# Mutating a minibinder against a snail C1q domain

The target was a C1q domain-containing protein from Littorina saxatilis.

Target sequence: MFTTFSDAASINVAFHAHHSTDPVNVASHGTIVYNVVTTNIGNAYNRNSGYFTAPVSGTYVFFANCMAVASSEEEVYISQDGKKGIAVCYSNRPLASPYEQGSTSVTTHVLKGQKVWTSIVQNSENIRGNLWSTFSGFLVKPDA

Starting binder: MKYLQDRFEEAIERIKKHDAFPDQVIQAVRDRMAQLASNAEEAAAKVAAGEDVEKNKLLLAYYVKQMQRSVEDKQYIANEAEQ

Backbone model:
């Protein structure tokens, strides 16, 4: 008789999202809404709010790619309920330099129902959209 | 450049006091501010040396602007954390 260990190991949570337009305007200090969701296993990412909501407590990894519009700098934080910015993505394009995309990742414990999102700190700003800015993540291991 | 770095560090100490960022994020934003300052000093030195003067004047203005924005951004974060 097989052990029941595989039931916990079969829980899958994963998402990947980006933007349908380029550039994208983000409100001052705002949550970035990645409205094109190409992967949403477990339906944890909300394309309307921009929030990932953990369906199970566990250890997750999150990734953000970011790109500033020409002649600009962009600072994008990965943020989590109960914490503030837990990772930061920079993109710096002085004098309309060519494509310079930033990337960051973080592994963190997330409680069921807690949200993870990305945000800017700057006043309202255009950022590169389409595939240049992405938000993604997956469950590494659920709590026992 | 000193004035902006001092304003930045004041905001960072307020952020740290309220545990608004983990230490890793604090170090990352400090490193970026230091790099902006270094880039601004390099551009200023090149202007003074007569090297690509017009380009380096624009780079200097750009980096100073990004330092100012960084101060404002961290002040906003600090203000939020204190509320």
């Amino acid at each position: 008789m097989f052990t029941t260990f595989s039931d916990a190991a079969s829980i899958n949570v994963a998402f990947h999202a980006h933007h349908s337009t380029d550039p994208v305007n983000v409100a001052s200090h705002g949550t970035i809404v990645y409205n094109v969701v190409t992967t949403n296993i477990g339906n944890a990412y909300n394309r309307n709010s921009g929030y990932f909501t953990a369906p199970v407590s566990g250890t997750y990894v999150f990734f953000a790619n970011c790109m500033a519009v020409a002649s600009s700098e962009e600072e994008v934080y990965i943020s989590q309920d109960g914490k503030k910015g837990i990772a930061v993505c920079y993109s710096n394009r002085p004098l309309a330099s060519p494509y310079e995309q930033g990337s960051t990742s973080v592994t963190t414990h997330v409680l069921k129902g807690q949200k993870v999102w990305t945000s800017i700190v700057q006043n309202s700003e255009n950022i590169r959209g389409n595939l240049w800015s992405t938000f993604s993540g997956f469950l590494v291991k659920p709590d026992a | 450049m000193k004035y902006l770095q001092d304003r930045f560090e004041e905001a960072i100490e307020r952020i740290k006091k309220h545990d608004a960022f983990p230490d890793q994020v604090i170090q990352a934003v400090r490193d970026r501010m230091a790099q902006l300052a270094s880039n601004a000093e390099e551009a200023a030195a090149k202007v003074a040396a007569g090297e690509d003067v017009e380009k380096n004047k624009l780079l200097l203005a750009y980096y100073v602007k990004q330092m100012q924005r960084s101060v404002e951004d961290k002040q906003y974060i600090a203000n939020e954390a204190e509320q």

All structures and binding outcomes here were predicted from computer models of the complex, not measured.

## Helices 2 and 3 of the binder

The first candidate mutated binder Leu58 to Ser, which preserved predicted binding. Serine still touched target Leu95 from helix 3, suggesting that this contact did not need a large hydrophobic side chain. The starting binder remained the template, meaning the best design so far, on which each new candidate was built.

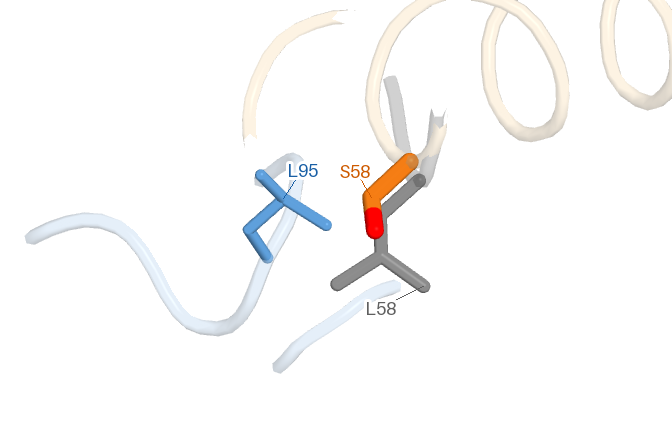
Leu58 to Ser beside target Leu95, with the old side chain gray, the new one orange and target residues blue. The close-ups each come from a single predicted structure, whose polar contacts are dashed; the text follows the consensus of the predictions, so the two can differ.

Once binder Ala43 was changed to Val, the modelled interaction was about as strong as before. Neither side chain made lasting contact with the target from this helix 2 position, and the template stayed the same.

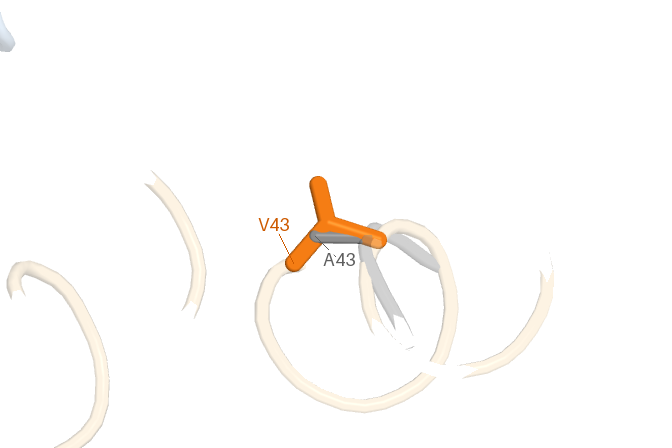
Ala43 to Val, with no target residue near enough to show.

## Around target Glu73 and Glu75

Leu36 to Lys in the binder was expected to raise affinity greatly. Leucine had only grazed target Glu73 from helix 2, whereas lysine formed a salt bridge with it, which binder Arg32 gave up. Elsewhere, binder Val25 gained contact with target Ala87, and binder Tyr63 with target Pro94. Replacing a bulky, greasy group beside a carboxylate with a compatible one probably helped. This candidate became the template.

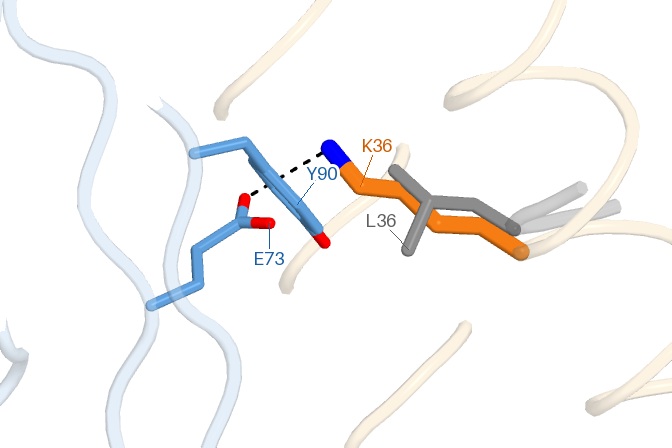
Leu36 to Lys, with target Glu73 and Tyr90.

Binding was next evaluated for binder Lys36 to Glu, which hurt badly in the prediction. The salt bridge gave way to a negative charge close to target Glu73, so repulsion was the likely cause. A new bridge from binder Arg32 to target Glu75 did not make up for it, and Lys36 was kept.

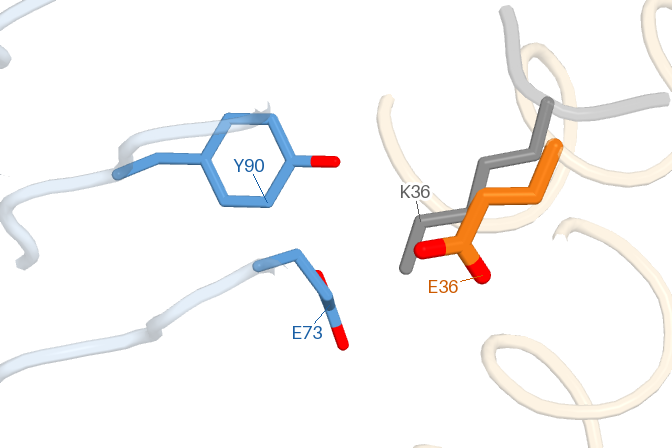
Lys36 to Glu, with target Glu73 and Tyr90.

Engineered into the template, Gln24 to Asn left computed binding much as it was. Neither amide, early in helix 2, held a steady contact with the target. Binder Glu80 lost a salt bridge to target Lys84 at little apparent cost. The mutation was not carried forward.

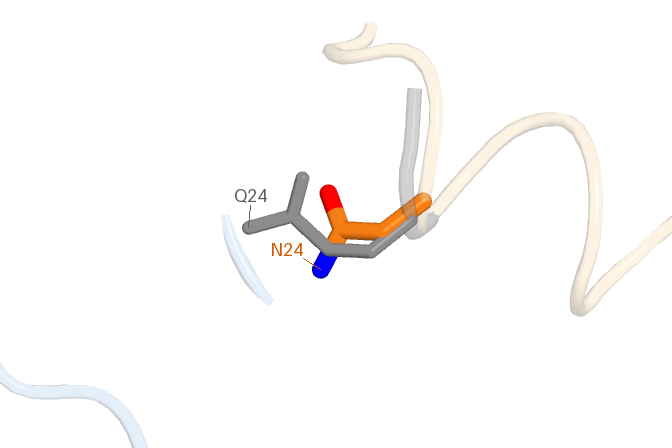
Gln24 to Asn, with no target residue in range.

With binder Arg32 changed to Ser, the predicted interaction was severely undermined. Arginine had lain against target Tyr90, while serine instead made a hydrogen bond to target Glu75. A long side chain can cover an aromatic ring in a way that serine cannot, which may explain the loss. Arg32 stayed.

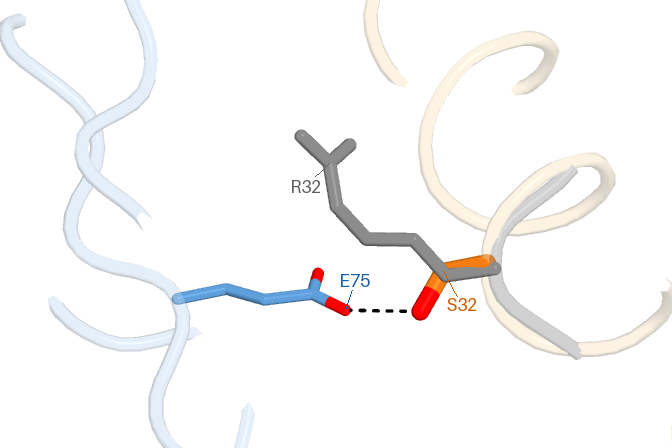
Arg32 to Ser near target Glu75, with the old binder overlaid on the new pose.

## The binder loop and the target's Lys83 to Leu95 stretch

Pro22 to Asp, Asp31 to Asn and Ala34 to Glu in the binder were together expected to raise affinity. In the loop before helix 2, Asp22 kept proline's contact with target Ile86 and added a salt bridge to target Lys83 and a backbone hydrogen bond to target Gly85. Unlike proline, aspartate has a backbone NH to donate. Binder Asp19 also paired with target Lys83, and the backbone of binder Ala20 bonded to target Lys84 and Gly85.

Positions 31 and 34 had no steady target contact before or after. The loop was thus a plausible source of the gain, though no mutation was tested alone. All three entered the template.

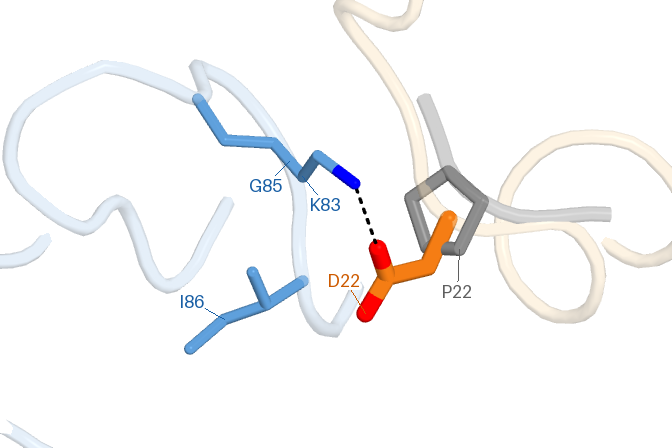
Pro22 to Asp, with target Lys83, Gly85 and Ile86.

The next candidate combined binder Ala20 to Val, Val29 to Met and Gln66 to Asn, which hurt predicted binding. Val20 kept the backbone bonds and leaned on target Lys84, while binder Ile77 lost its contact with that lysine. Met29 reached target Tyr77, and Asn66 touched target Glu73 as glutamine had. The contacts singled out no culprit, and the set was dropped.

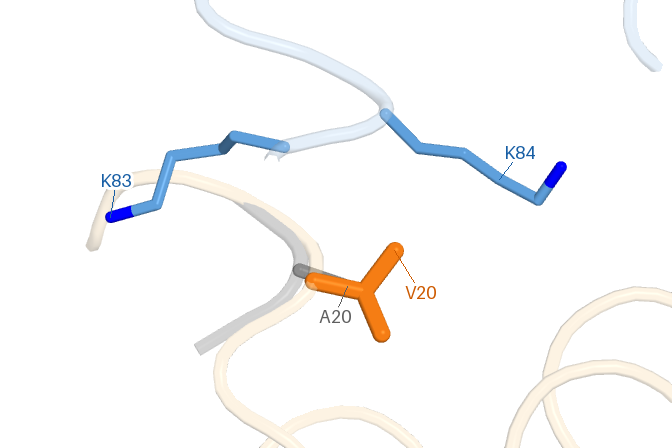
Ala20 to Val, with target Lys83 and Lys84.

Introduced into the template, Leu58 to Glu tightened modelled binding. Glutamate rested against target Leu95 just as leucine and serine had, and no new interaction appeared, so the contacts did not explain the gain. Glu58 was carried forward.

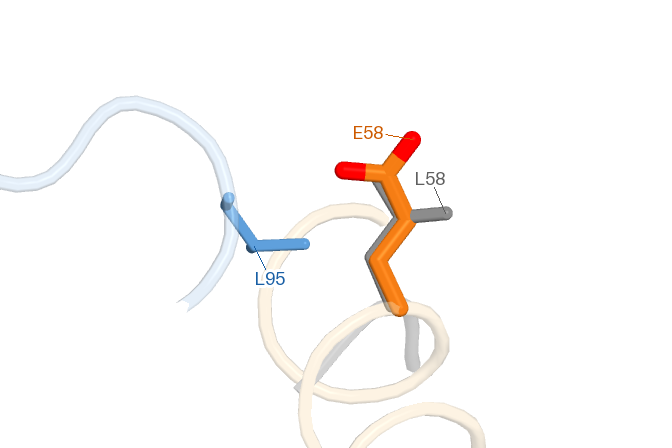
Leu58 to Glu beside target Leu95.

Once Phe21 to Tyr, Asp22 to Val and Val29 to Thr were made in the binder, the computed interaction was much weaker. Tyr21 kept contact with target Tyr77 and Gly85 but not Lys84. Uncharged Val22 could not bridge to target Lys83, and binder Asp19 lost its bridge as well. Thr29, like valine, only brushed the target. A loosened loop was a likely cause, although the blame could not be divided. The template was retained.

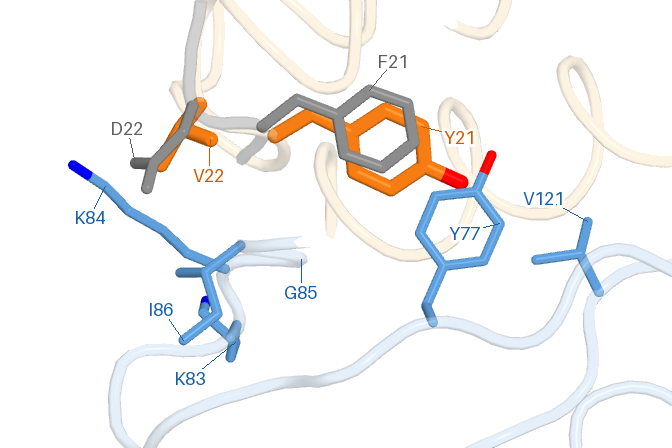
Phe21 to Tyr and Asp22 to Val, with target Tyr77, Lys83 to Ile86 and Val121.

## Helix 3 and its neighbors at the interface

Tyr62 to Ser, Tyr76 to Gln and Ile77 to Tyr, all in the binder's helix 3, were expected to lower affinity sharply. In the template, Tyr62 had nestled against target Ser71, Ser72 and Pro94, hydrogen bonding to target Asn92 and the Ser72 backbone. Binder Tyr76 had met target His29, and binder Ile77 had touched target Tyr77, Lys84 and Val121. The candidate could not be placed reliably on the target, so its contacts were unknown and no single mutation could be blamed. It was set aside.

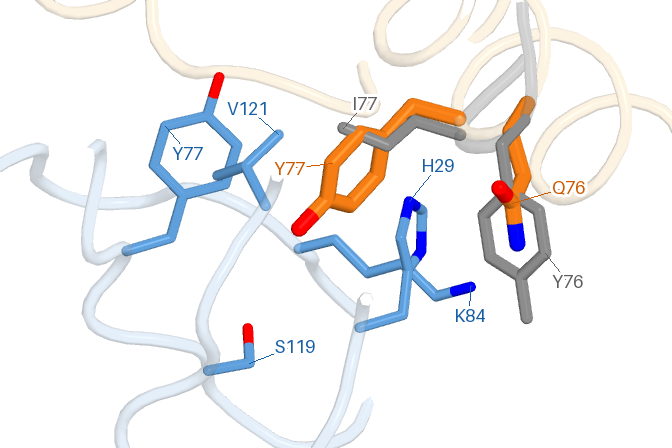
Ile77 to Tyr and Tyr76 to Gln, with target His29, Tyr77, Lys84, Ser119 and Val121.

Binder Val29 to Leu, Tyr63 to Arg and Gln66 to Asn were evaluated together and greatly hurt predicted binding. Leu29 still only skimmed the target, and Asn66 stayed against target Glu73, but Arg63 lost the tyrosine's contact with target Pro94. Aromatic rings stack well on proline, so that loss may have contributed, though it was not isolated. None of these mutations was kept.

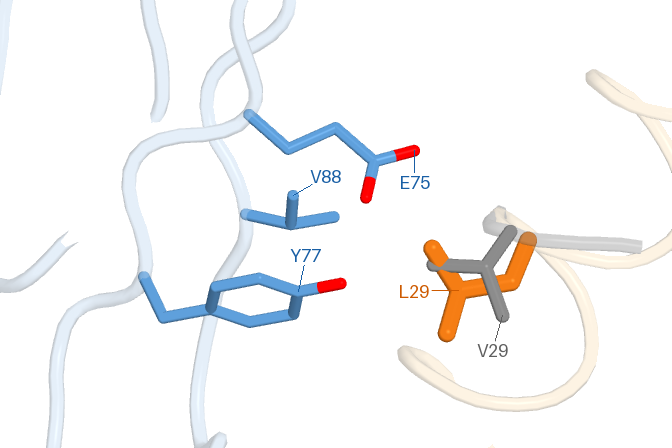
Val29 to Leu, with target Glu75, Tyr77 and Val88.

Built into the template alone, Ile77 to Glu drastically loosened modelled binding. Glutamate still touched target Tyr77 but lost Val121 and Lys84, forming no salt bridge with that lysine. Bonds from binder Asp19, Ala20 and Gln24 to the target disappeared too. This suggested that isoleucine filled a largely nonpolar spot and helped seat the binder loop. Ile77 stayed.

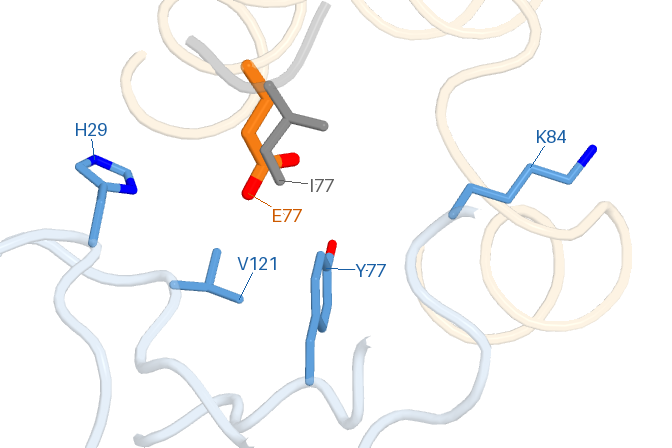
Ile77 to Glu, with target His29, Tyr77, Lys84 and Val121.

When binder Lys36 was changed to Ala, the predicted interaction was roughly preserved. The salt bridge to target Glu73 vanished, but binder Gln66 gained hydrogen bonds to target Glu73, Tyr90 and Asn92, perhaps compensating. The bridge was therefore apparently dispensable in this template, and lysine's earlier benefit may have come partly from removing leucine. The template kept Lys36.

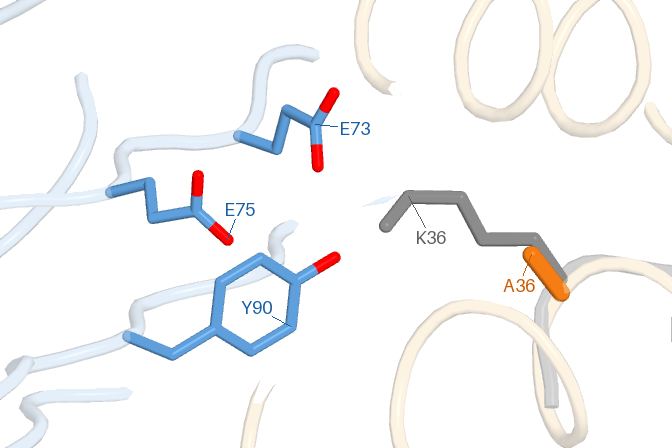
Lys36 to Ala, with target Glu73, Glu75 and Tyr90.

Phe21 to Trp, Gln66 to Met and Arg69 to Met in the binder were expected to reduce affinity substantially. Trp21 lost contact with target Lys84, Met66 stayed against target Glu73, and Met69 settled on target Asn123, which arginine had hardly reached. Binder Lys74 and Ile77 both lost hold of target Tyr77. The larger ring may have crowded that area, but the methionines could also have contributed. The candidate was discarded.

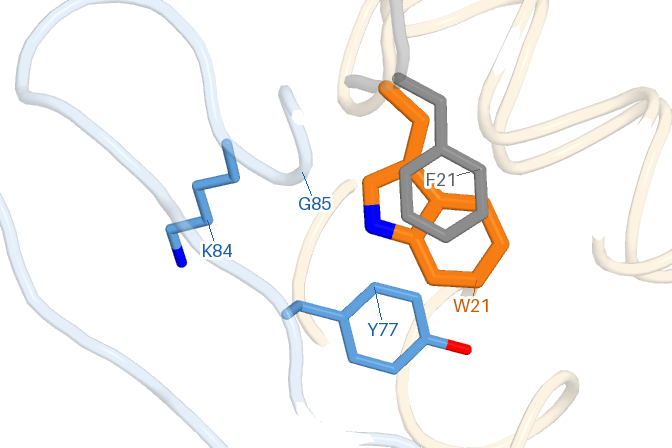
Phe21 to Trp, with target Tyr77, Lys84 and Gly85.

Binder Asp73 to Asn neither helped nor hurt computed binding appreciably. Asparagine kept the contact with target Val121, gave up target Gln122 and hydrogen bonded to target His29. The exchange seemed about even, and the template was unchanged.

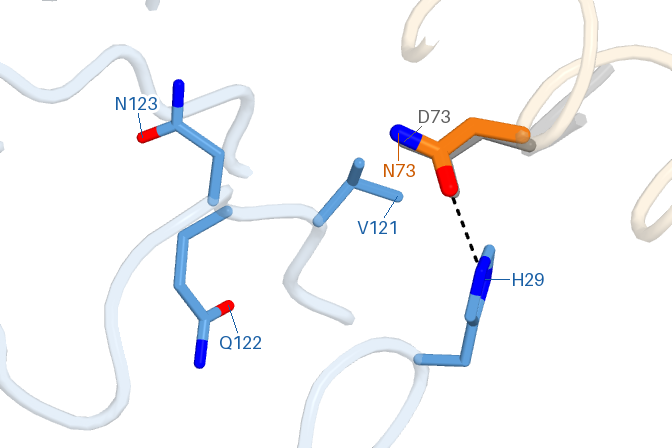
Asp73 to Asn, with target His29, Val121, Gln122 and Asn123.

Engineered into the template, Arg32 to Glu loosened predicted binding. Unlike serine, glutamate still reached target Tyr90, but it brought negative charge to a region bordered by target Glu73 and Glu75. Binder Phe21 and Ile77 also slipped off target Lys84. Both length and charge seemed to matter at position 32, and arginine was retained.

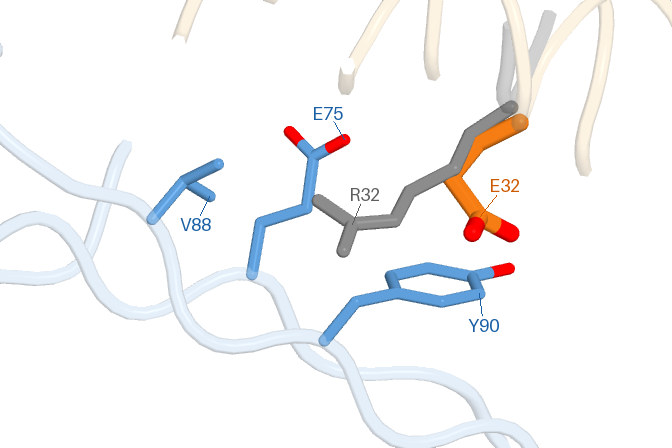
Arg32 to Glu, with target Glu75, Val88 and Tyr90.

## Against target Lys83 to Val88

Once binder Asp22 was replaced by Trp, the modelled interaction was heavily undermined. Aspartate had engaged target Lys83, Gly85 and Ile86, whereas this candidate gave no trustworthy arrangement of the complex. Tryptophan could not form the salt bridge and may have been too bulky for the site. Asp22 stayed.

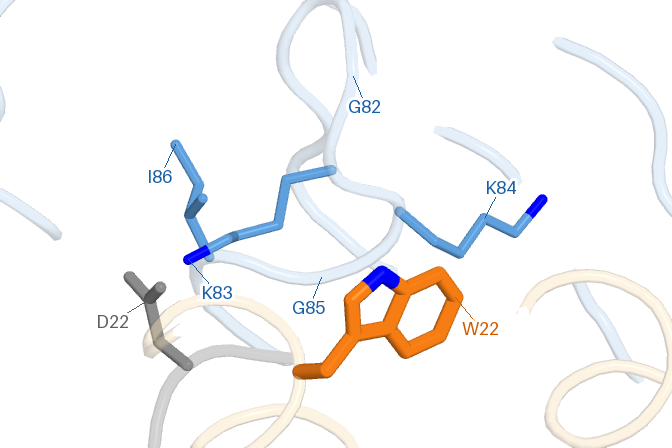
Asp22 to Trp near target Gly82 to Ile86, with the variant overlaid on the earlier design's pose.

Val25 to Leu in the binder was expected to lower affinity steeply. From helix 2, leucine touched the same target residues as valine: Tyr77, Gly85, Ile86, Ala87 and Val88. However, binder Asp19 lost its salt bridge and Ala20 its backbone bonds. The longer side chain probably propped the loop away from the target, and the mutation was not adopted.

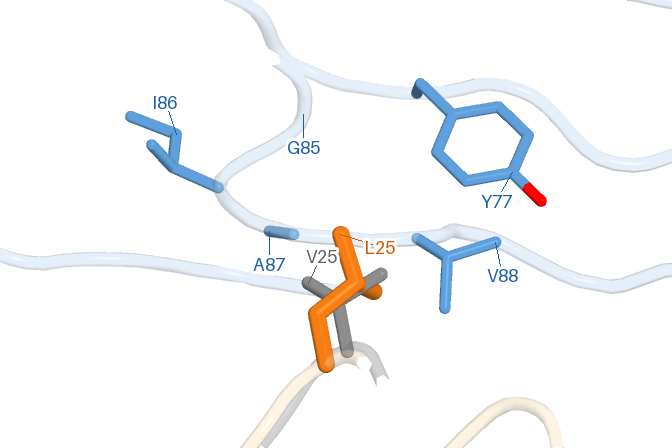
Val25 to Leu, with target Tyr77 and Gly85 to Val88.

## What this target wants from a binder

The best design carried Pro22 to Asp, Asp31 to Asn, Ala34 to Glu, Leu36 to Lys and Leu58 to Glu. It was predicted to bind far better than the starting binder, with a confidently modelled interface.

Final binder: MKYLQDRFEEAIERIKKHDAFDDQVIQAVRNRMEQKASNAEEAAAKVAAGEDVEKNKELLAYYVKQMQRSVEDKQYIANEAEQ

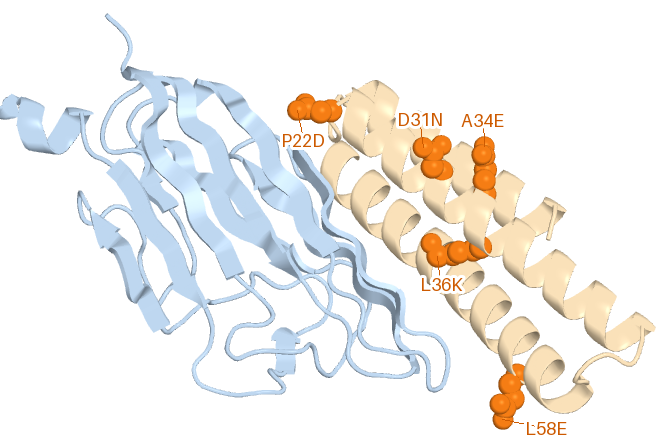
The final complex, with the target pale blue, the binder pale orange and side chains that differ from the start as orange spheres.

The predictions favored a binder loop lying close along the target, with Asp19 and Asp22 facing target Lys83 and its backbone bonded to target Lys84 and Gly85. Next to it, they favored compact, nonpolar Val25 and hydrophobic Ile77 in the binder, both against target Tyr77. Near target Glu73 and Tyr90, they preferred a long, positive side chain at binder position 32, and lysine or alanine at 36. Glutamate did best at 58, for unclear reasons.

Binder Phe21, Tyr62, Tyr63 and Tyr76 supplied aromatic contacts that appeared worth keeping, though they were only mutated in combinations. Binder Lys74, which paired with target Glu75, was never varied. The modest changes tried at binder positions 24, 43 and 73 were tolerated.

The predictions argued against glutamate at binder positions 32, 36 and 77, a short side chain at 32, and extra bulk at 22 or 25, where the binder lay close against the target.